User: The target is a cupin domain-containing protein from a Pseudomonadota bacterium: MAICSGHTMEKQMFANKITIFCVAMSFAVTAHQTYSQAPVTMPEMMVYDLDAVEANERGGMVARTISAATIRVTHAEWAAGSRVPNHNHPDEHIIYVIEGRMRAFSGEQETVVEAGQFIVYPAYVPHRHEYLEDTVTIAVSGPGRTEGGPPPR

The starting binder is this nanobody: QVQLVESGGGLVQPGGSLRLSCAASGFTISGYYMGWYRQAPGKQRELVARFGTAGRKDYADSVKGRFTISGDNAKNTVYLQMNSLKPEDTAVYYCNAIKRPTFLSGDRPDYWGQGTQVTVSS

Modelled complex:
């Protein structure tokens, strides 16, 4: 059996019925992947209890994330001395400091974000953080946000 | 209605062990910094062990290496494992809950259990 064009399986934007066959010889892998028809119903209002969201824990950080369709919100706790390495992401990123102090770096810019303050990182702008004391934050970003990674160059 | 119920106290010989439990109701322990305090007769209440920011565990110097705080979210219960007990550990042990910061709003009052007696005596 030849290796097939399973690549077409990702095309959910095609017509309602697509039957995909391997061209070579065989068999029997018939994948029919169609566009999902969009639901007719209106999206429902959703209520989240942060206390019920499962925590993602890493040394010095405990985070809980709610992912809506176009917005992601993360509540995070940071031990004093924790660091977030330099990174960027495709969406604008807003961080509110509920408690504590976060030193923020972007390129050659450096500032301290105190409790009660917001910082805004424009899309793709590299940034990193150091937490000067035990700190609690709410972060808001769009759906394309990715955590961590080297700066874009 | 918030309620914290301690159990597991009792009389134990020096060098022995006890495990205290704090069963919480009316809230989910994952949303709170849970902790253990103790008060000996005639003394002020003092911290023994607590969860803090970012999952940190803080212990009084007098109990480090001997006591361990832990939690079980499924049972909504926090524990204090007490090993190598000494007569100076004799006290009433209290469970405490403080809401973790989620808003800018005002007071976050402490919630307390009624306590469980631990007596270390030969």

How does it sit?

Expert: All structures and outcomes here are computed, with each effect inferred by comparing predicted interfaces rather than measured. Numbering runs sequentially along each chain, not by an antibody scheme.

The nanobody's loops meet a largely acidic face of strands. Binder residues Tyr33, Thr53, Ala54 and Arg100 gather around target Glu77. Binder Arg56, Lys99 and Arg108 form salt bridges with target Asp134, Asp51 and Glu99, respectively, while the backbone of binder Pro101 hydrogen-bonds to target His75. This design is the first template, meaning the best so far, against which each candidate is compared.

User: What does F103L do in CDR3?

Expert: The modelled interface is essentially unchanged. Phe103 only grazes target Ile98, and leucine rests against target Tyr96 instead, with no evident benefit. The template stays.

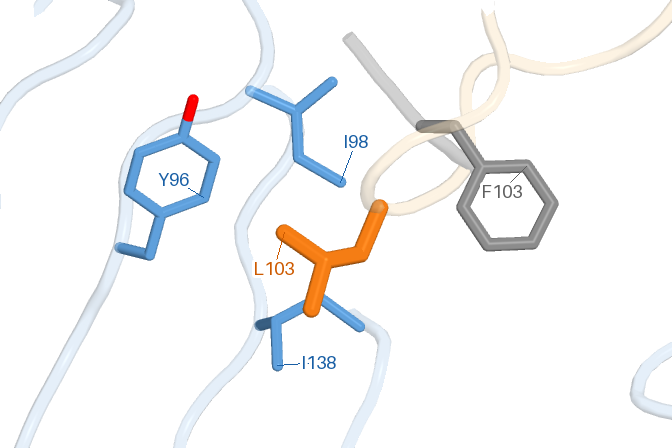
F103L near target Tyr96, Ile98 and Ile138, with the old side chain gray, the new one orange and target residues blue. Here and below, any dashes link polar atoms that lie close in one sampled model; the description keeps to bonds found in a majority of the models.

User: And F103L together with Y33R and K99L?

Expert: This candidate is predicted to bind more weakly, and the model cannot place it reliably. Since F103L alone is neutral, suspicion falls on losing Tyr33's hydrogen bond to target Glu77, Lys99's salt bridge to target Asp51, or both.

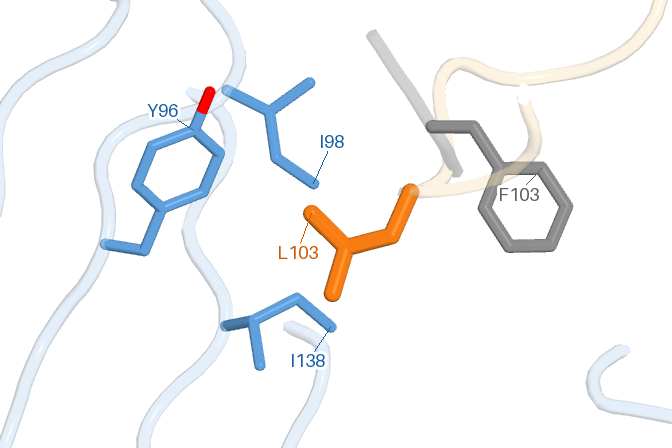
F103L beside target Tyr96, Ile98 and Ile138.

User: What about S30W, Y33N and P101H?

Expert: The modelled interface deteriorates, leaving no trustworthy pose. In the template, Ser30 bonds to the backbone of target Asp51, Tyr33 holds target Glu77, and Pro101 nestles against target Glu99 and Val136. Any of the swaps could be responsible.

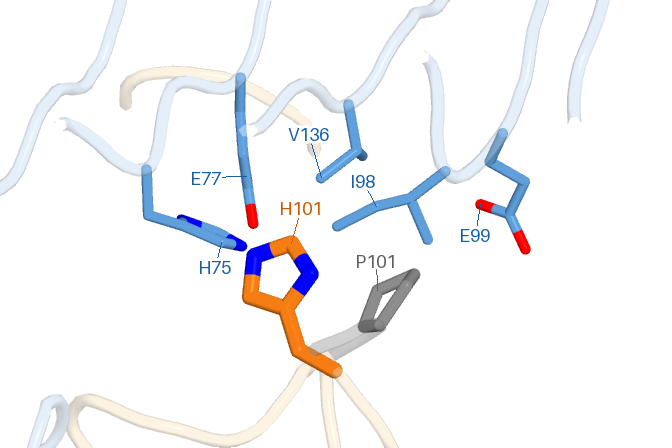
P101H laid onto the template's pose, near target His75, Glu99 and Val136.

User: How do Y33F, A54R and F103G fare?

Expert: Weaker binding is predicted, with the placement uncertain. Phenylalanine lacks Tyr33's hydrogen-bonding hydroxyl, and arginine may crowd the spot where Ala54 fits against target Glu77, Trp78 and Ala79. Their effects cannot be separated from that of Gly103.

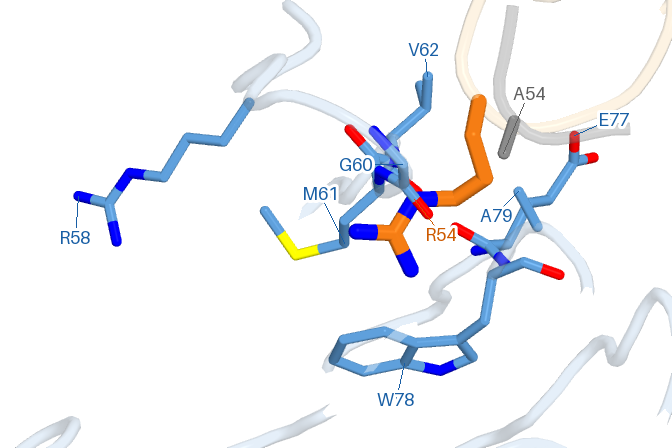
A54R laid onto the template's pose, among target Met61, Glu77, Trp78 and Ala79.

User: What if the only swap is A54H, in CDR2?

Expert: The modelled interface deteriorates, and no dependable pose emerges. Ala54 lies close enough to target Glu77 to bond through its backbone, so there is probably little room for a ring.

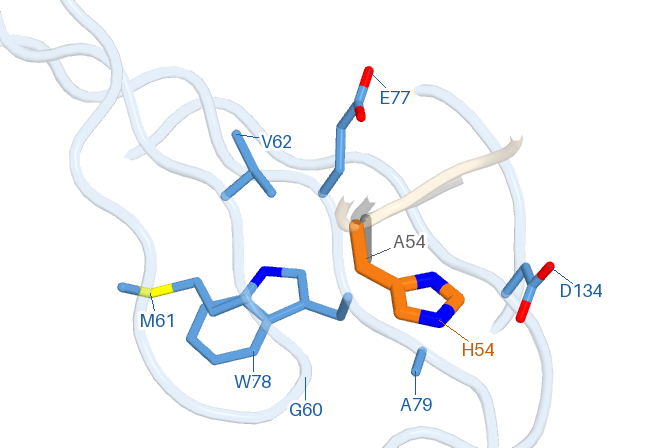
A54H with target Glu77, Trp78 and Ala79.

User: And Y33K alone, in CDR1?

Expert: It is predicted to bind more weakly, without a convincing pose. Lysine might seem a natural partner for target Glu77, but tyrosine offers both a hydrogen bond and a flat surface to lean on. Positive charge apparently cannot replace that combination.

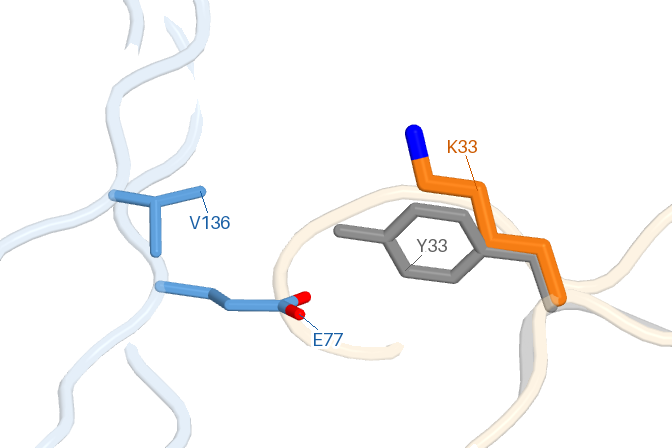
Y33K near target Glu77 and Val136.

User: What happens with T28S, also in CDR1?

Expert: Predicted binding stays about level. Threonine and serine both merely brush target Asp51, so the lost methyl group seems unimportant.

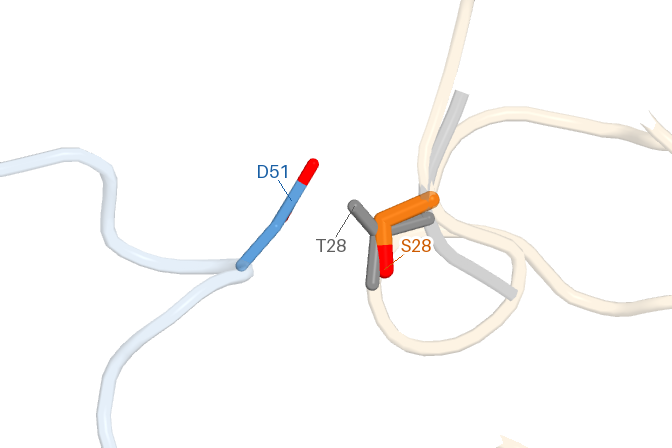
T28S beside target Asp51.

User: What about R100Q in CDR3?

Expert: The modelled interface deteriorates, and the binder's position becomes doubtful. Glutamine removes possible repulsion from target Arg64, but also gives up Arg100's salt bridge with target Glu77, which likely matters more. The starting design remains the template.

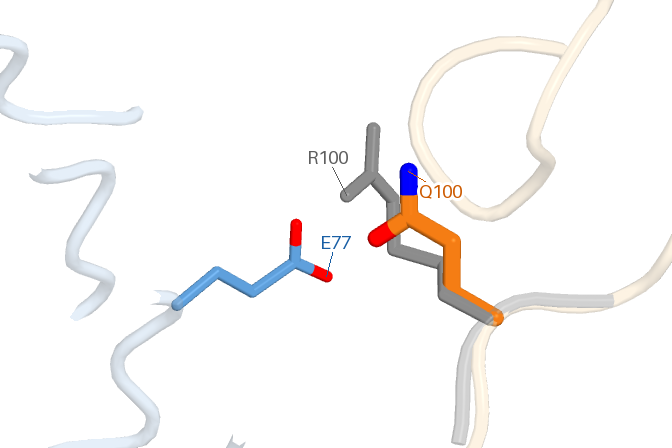
R100Q laid onto the template's pose, beside target Glu77.

User: How about T28K, G31N and G55N together?

Expert: This candidate is predicted to bind more tightly and becomes the template. Both glycines hardly reached the target. In CDR1, Asn31 now hydrogen-bonds to target Arg64 and the backbone of Asp51, while binder Ser30 loses its bond to that backbone. In CDR2, Asn55 bonds to target Glu57 and lies against Val62, and binder Ala54 gains contact with target Met61.

Amides can both donate and accept hydrogen bonds, which suits this mix of partners. Lys28 only skims target Asp51, so the asparagines look the likelier contributors, though this candidate isolates none of the swaps.

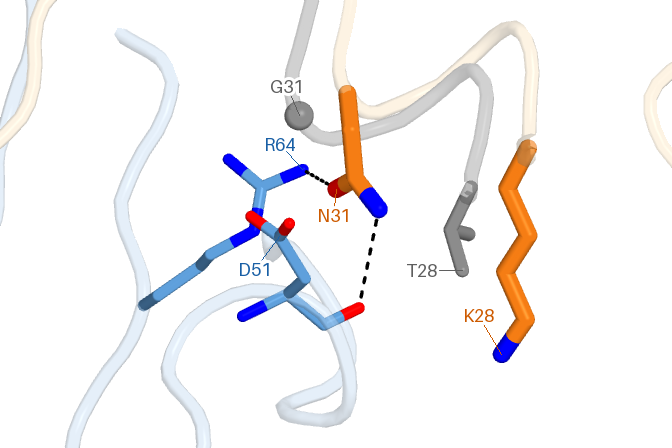
G31N and T28K near target Asp51 and Arg64.

User: What does T102W do in CDR3?

Expert: The modelled interface improves, and Trp102 is carried forward. Threonine made only glancing contact with target Leu50, His75 and Ile98. Tryptophan spreads across target Leu50, Arg64 and His75 and hydrogen-bonds to Asp51, so its broad ring and NH group plausibly both help. Binder Ser105 also settles against target Glu99.

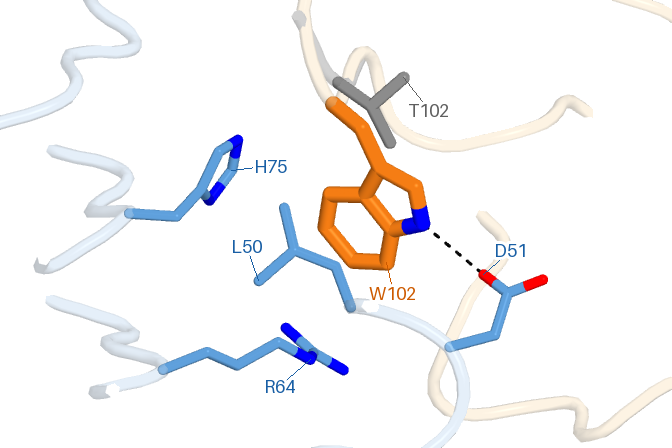
T102W among target Leu50, Asp51, Arg64 and His75.

User: What if K28T restores the original threonine?

Expert: There is no appreciable change in the modelled interface. Lysine's faint contact with target Asp51 and Ala52 disappears, suggesting it contributes little. The template keeps Lys28.

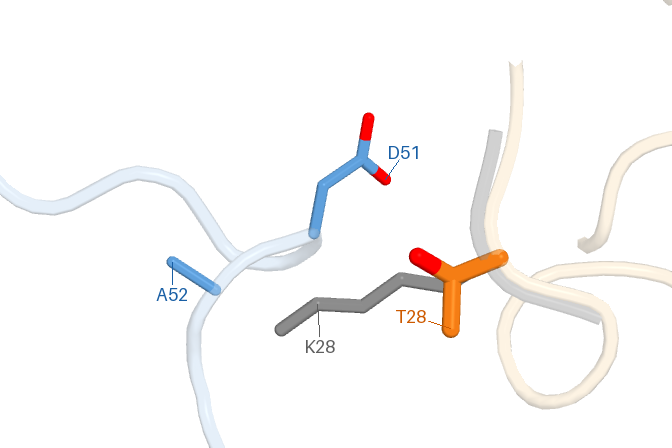
K28T near target Asp51 and Ala52.

User: And S105G in CDR3?

Expert: Tighter binding is predicted, so Gly105 joins the template. Serine rested against target Ile98 and Glu99, whereas glycine makes no lasting contact, so the contacts do not explain the gain. Glycine may let the loop bend more comfortably, but that is conjecture.

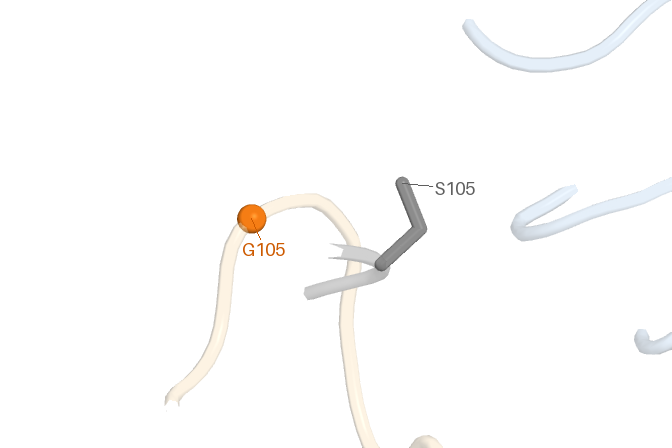
S105G, with the old binder laid onto the new pose and no target residue close enough to draw.

User: How does K28Q compare?

Expert: Predicted binding is much the same, and the template stands. Glutamine, like lysine, only grazes target Asp51, so charge seems to matter little at this edge.

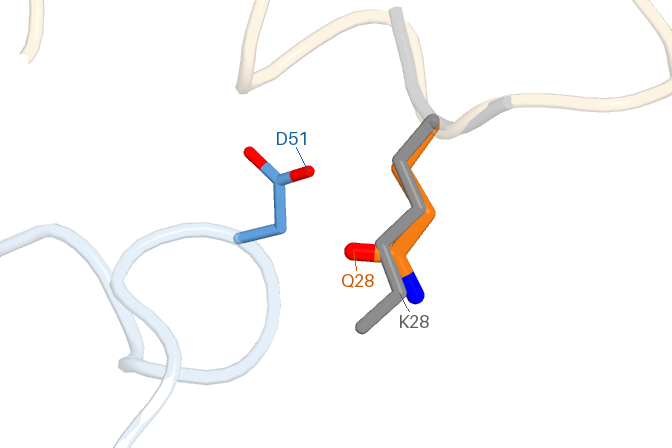
K28Q beside target Asp51.

User: What about L104D in CDR3?

Expert: The modelled interface deteriorates. Leucine sits against target Tyr96, while aspartate scarcely reaches Tyr96 or Ile98. A short, charged side chain probably suits this hydrophobic patch poorly, and Leu104 stays.

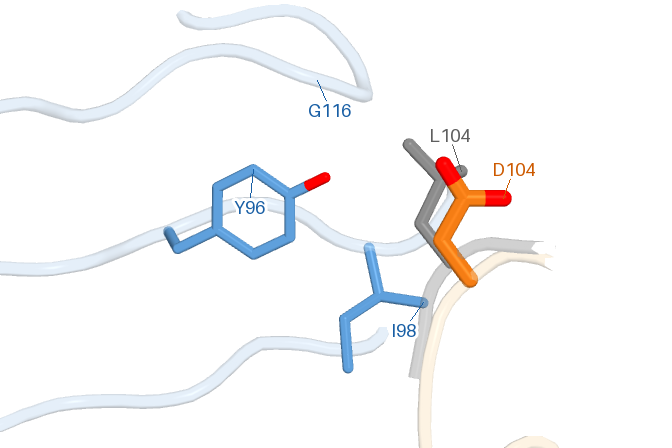
L104D near target Tyr96, Ile98 and Gly116.

User: And next door, F103N?

Expert: The modelled interface holds steady, and Phe103 is kept. Both side chains only brush target Ile98. Given the leucine result too, this position appears tolerant.

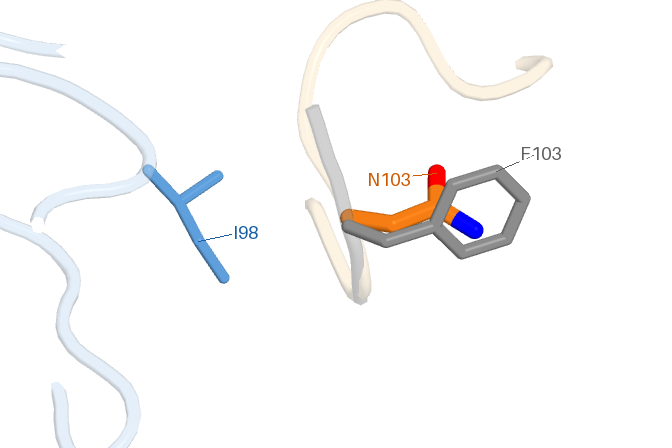
F103N beside target Ile98.

User: What happens with N31G, N55G and W102T together?

Expert: This candidate is predicted to bind far more weakly. The side-chain hydrogen bonds from these positions to target Asp51, Arg64 and Glu57 vanish, and Thr102 keeps only the contact with target Leu50. Binder Ser30 trades its bond to target Arg64 for one to the backbone of Asp51. Binder Ala54 loses contact with target Met61, and binder Arg100 fits less snugly against target Glu77.

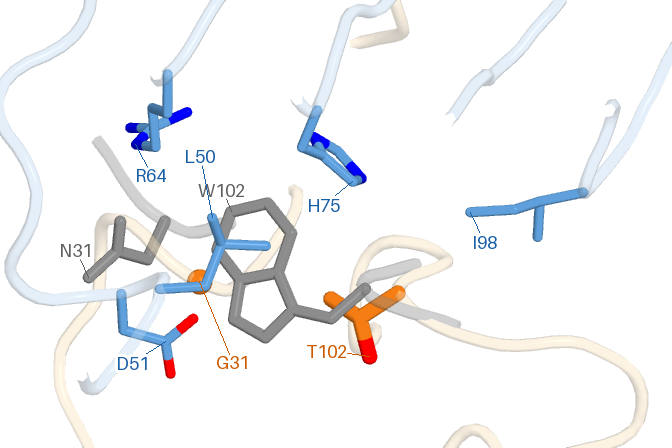
W102T and N31G near target Leu50, Asp51, Arg64 and His75.

User: And W102T by itself?

Expert: The modelled interface deteriorates, though less than with the triple swap. Threonine still meets target Leu50 but loses Arg64, His75 and the bond to Asp51, and a new contact between binder Ala54 and target Gly60 does not compensate. This supports a role for Trp102 itself. The larger loss with the triple swap implies that one or both asparagines also help.

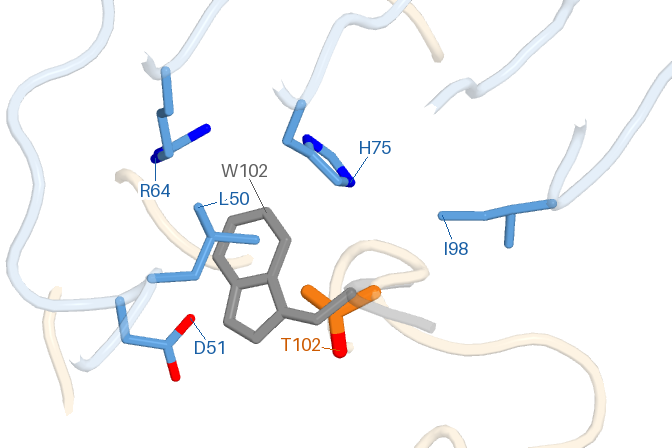
W102T among target Leu50, Asp51, Arg64 and His75.

User: Which design is best overall, and what does this target want?

Expert: The best carries T28K, G31N, G55N, T102W and S105G. It has a confidently modelled interface and is predicted to bind far more tightly than the start: QVQLVESGGGLVQPGGSLRLSCAASGFKISNYYMGWYRQAPGKQRELVARFGTANRKDYADSVKGRFTISGDNAKNTVYLQMNSLKPEDTAVYYCNAIKRPWFLGGDRPDYWGQGTQVTVSS

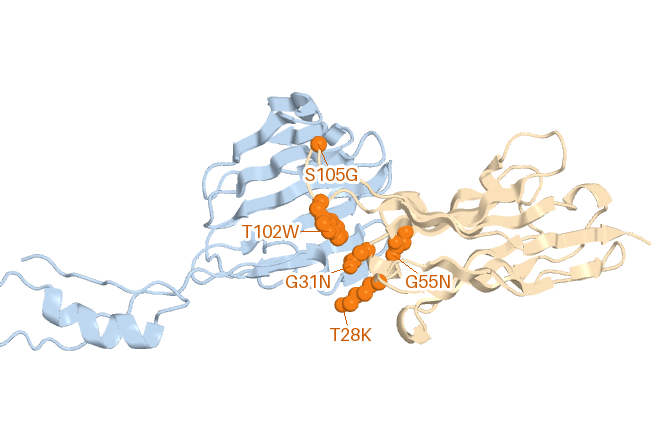
The final complex, with the target pale blue, the binder pale orange and side chains that differ from the start as orange spheres.

The predictions favor surrounding target Glu77 with a tyrosine at binder position 33, a small residue at 54 and a positively charged arginine at 100. They favor tryptophan at 102 to cover target Leu50, Arg64 and His75, and a hydrophobic side chain at 104 against target Tyr96. Asparagines at 31 and 55, supported as a pair, supply hydrogen bonds to target Asp51, Arg64 and Glu57, and glycine is preferred to serine at 105.

Binder Arg56, Lys99, Pro101 and Arg108 keep their contacts in the final model, though none is tested alone. Positions 28 and 103 accept the single swaps tried. The predictions argue against bulk at 54, lysine at 33, losing the charge at 100, shrinking 102 and placing an acid at 104.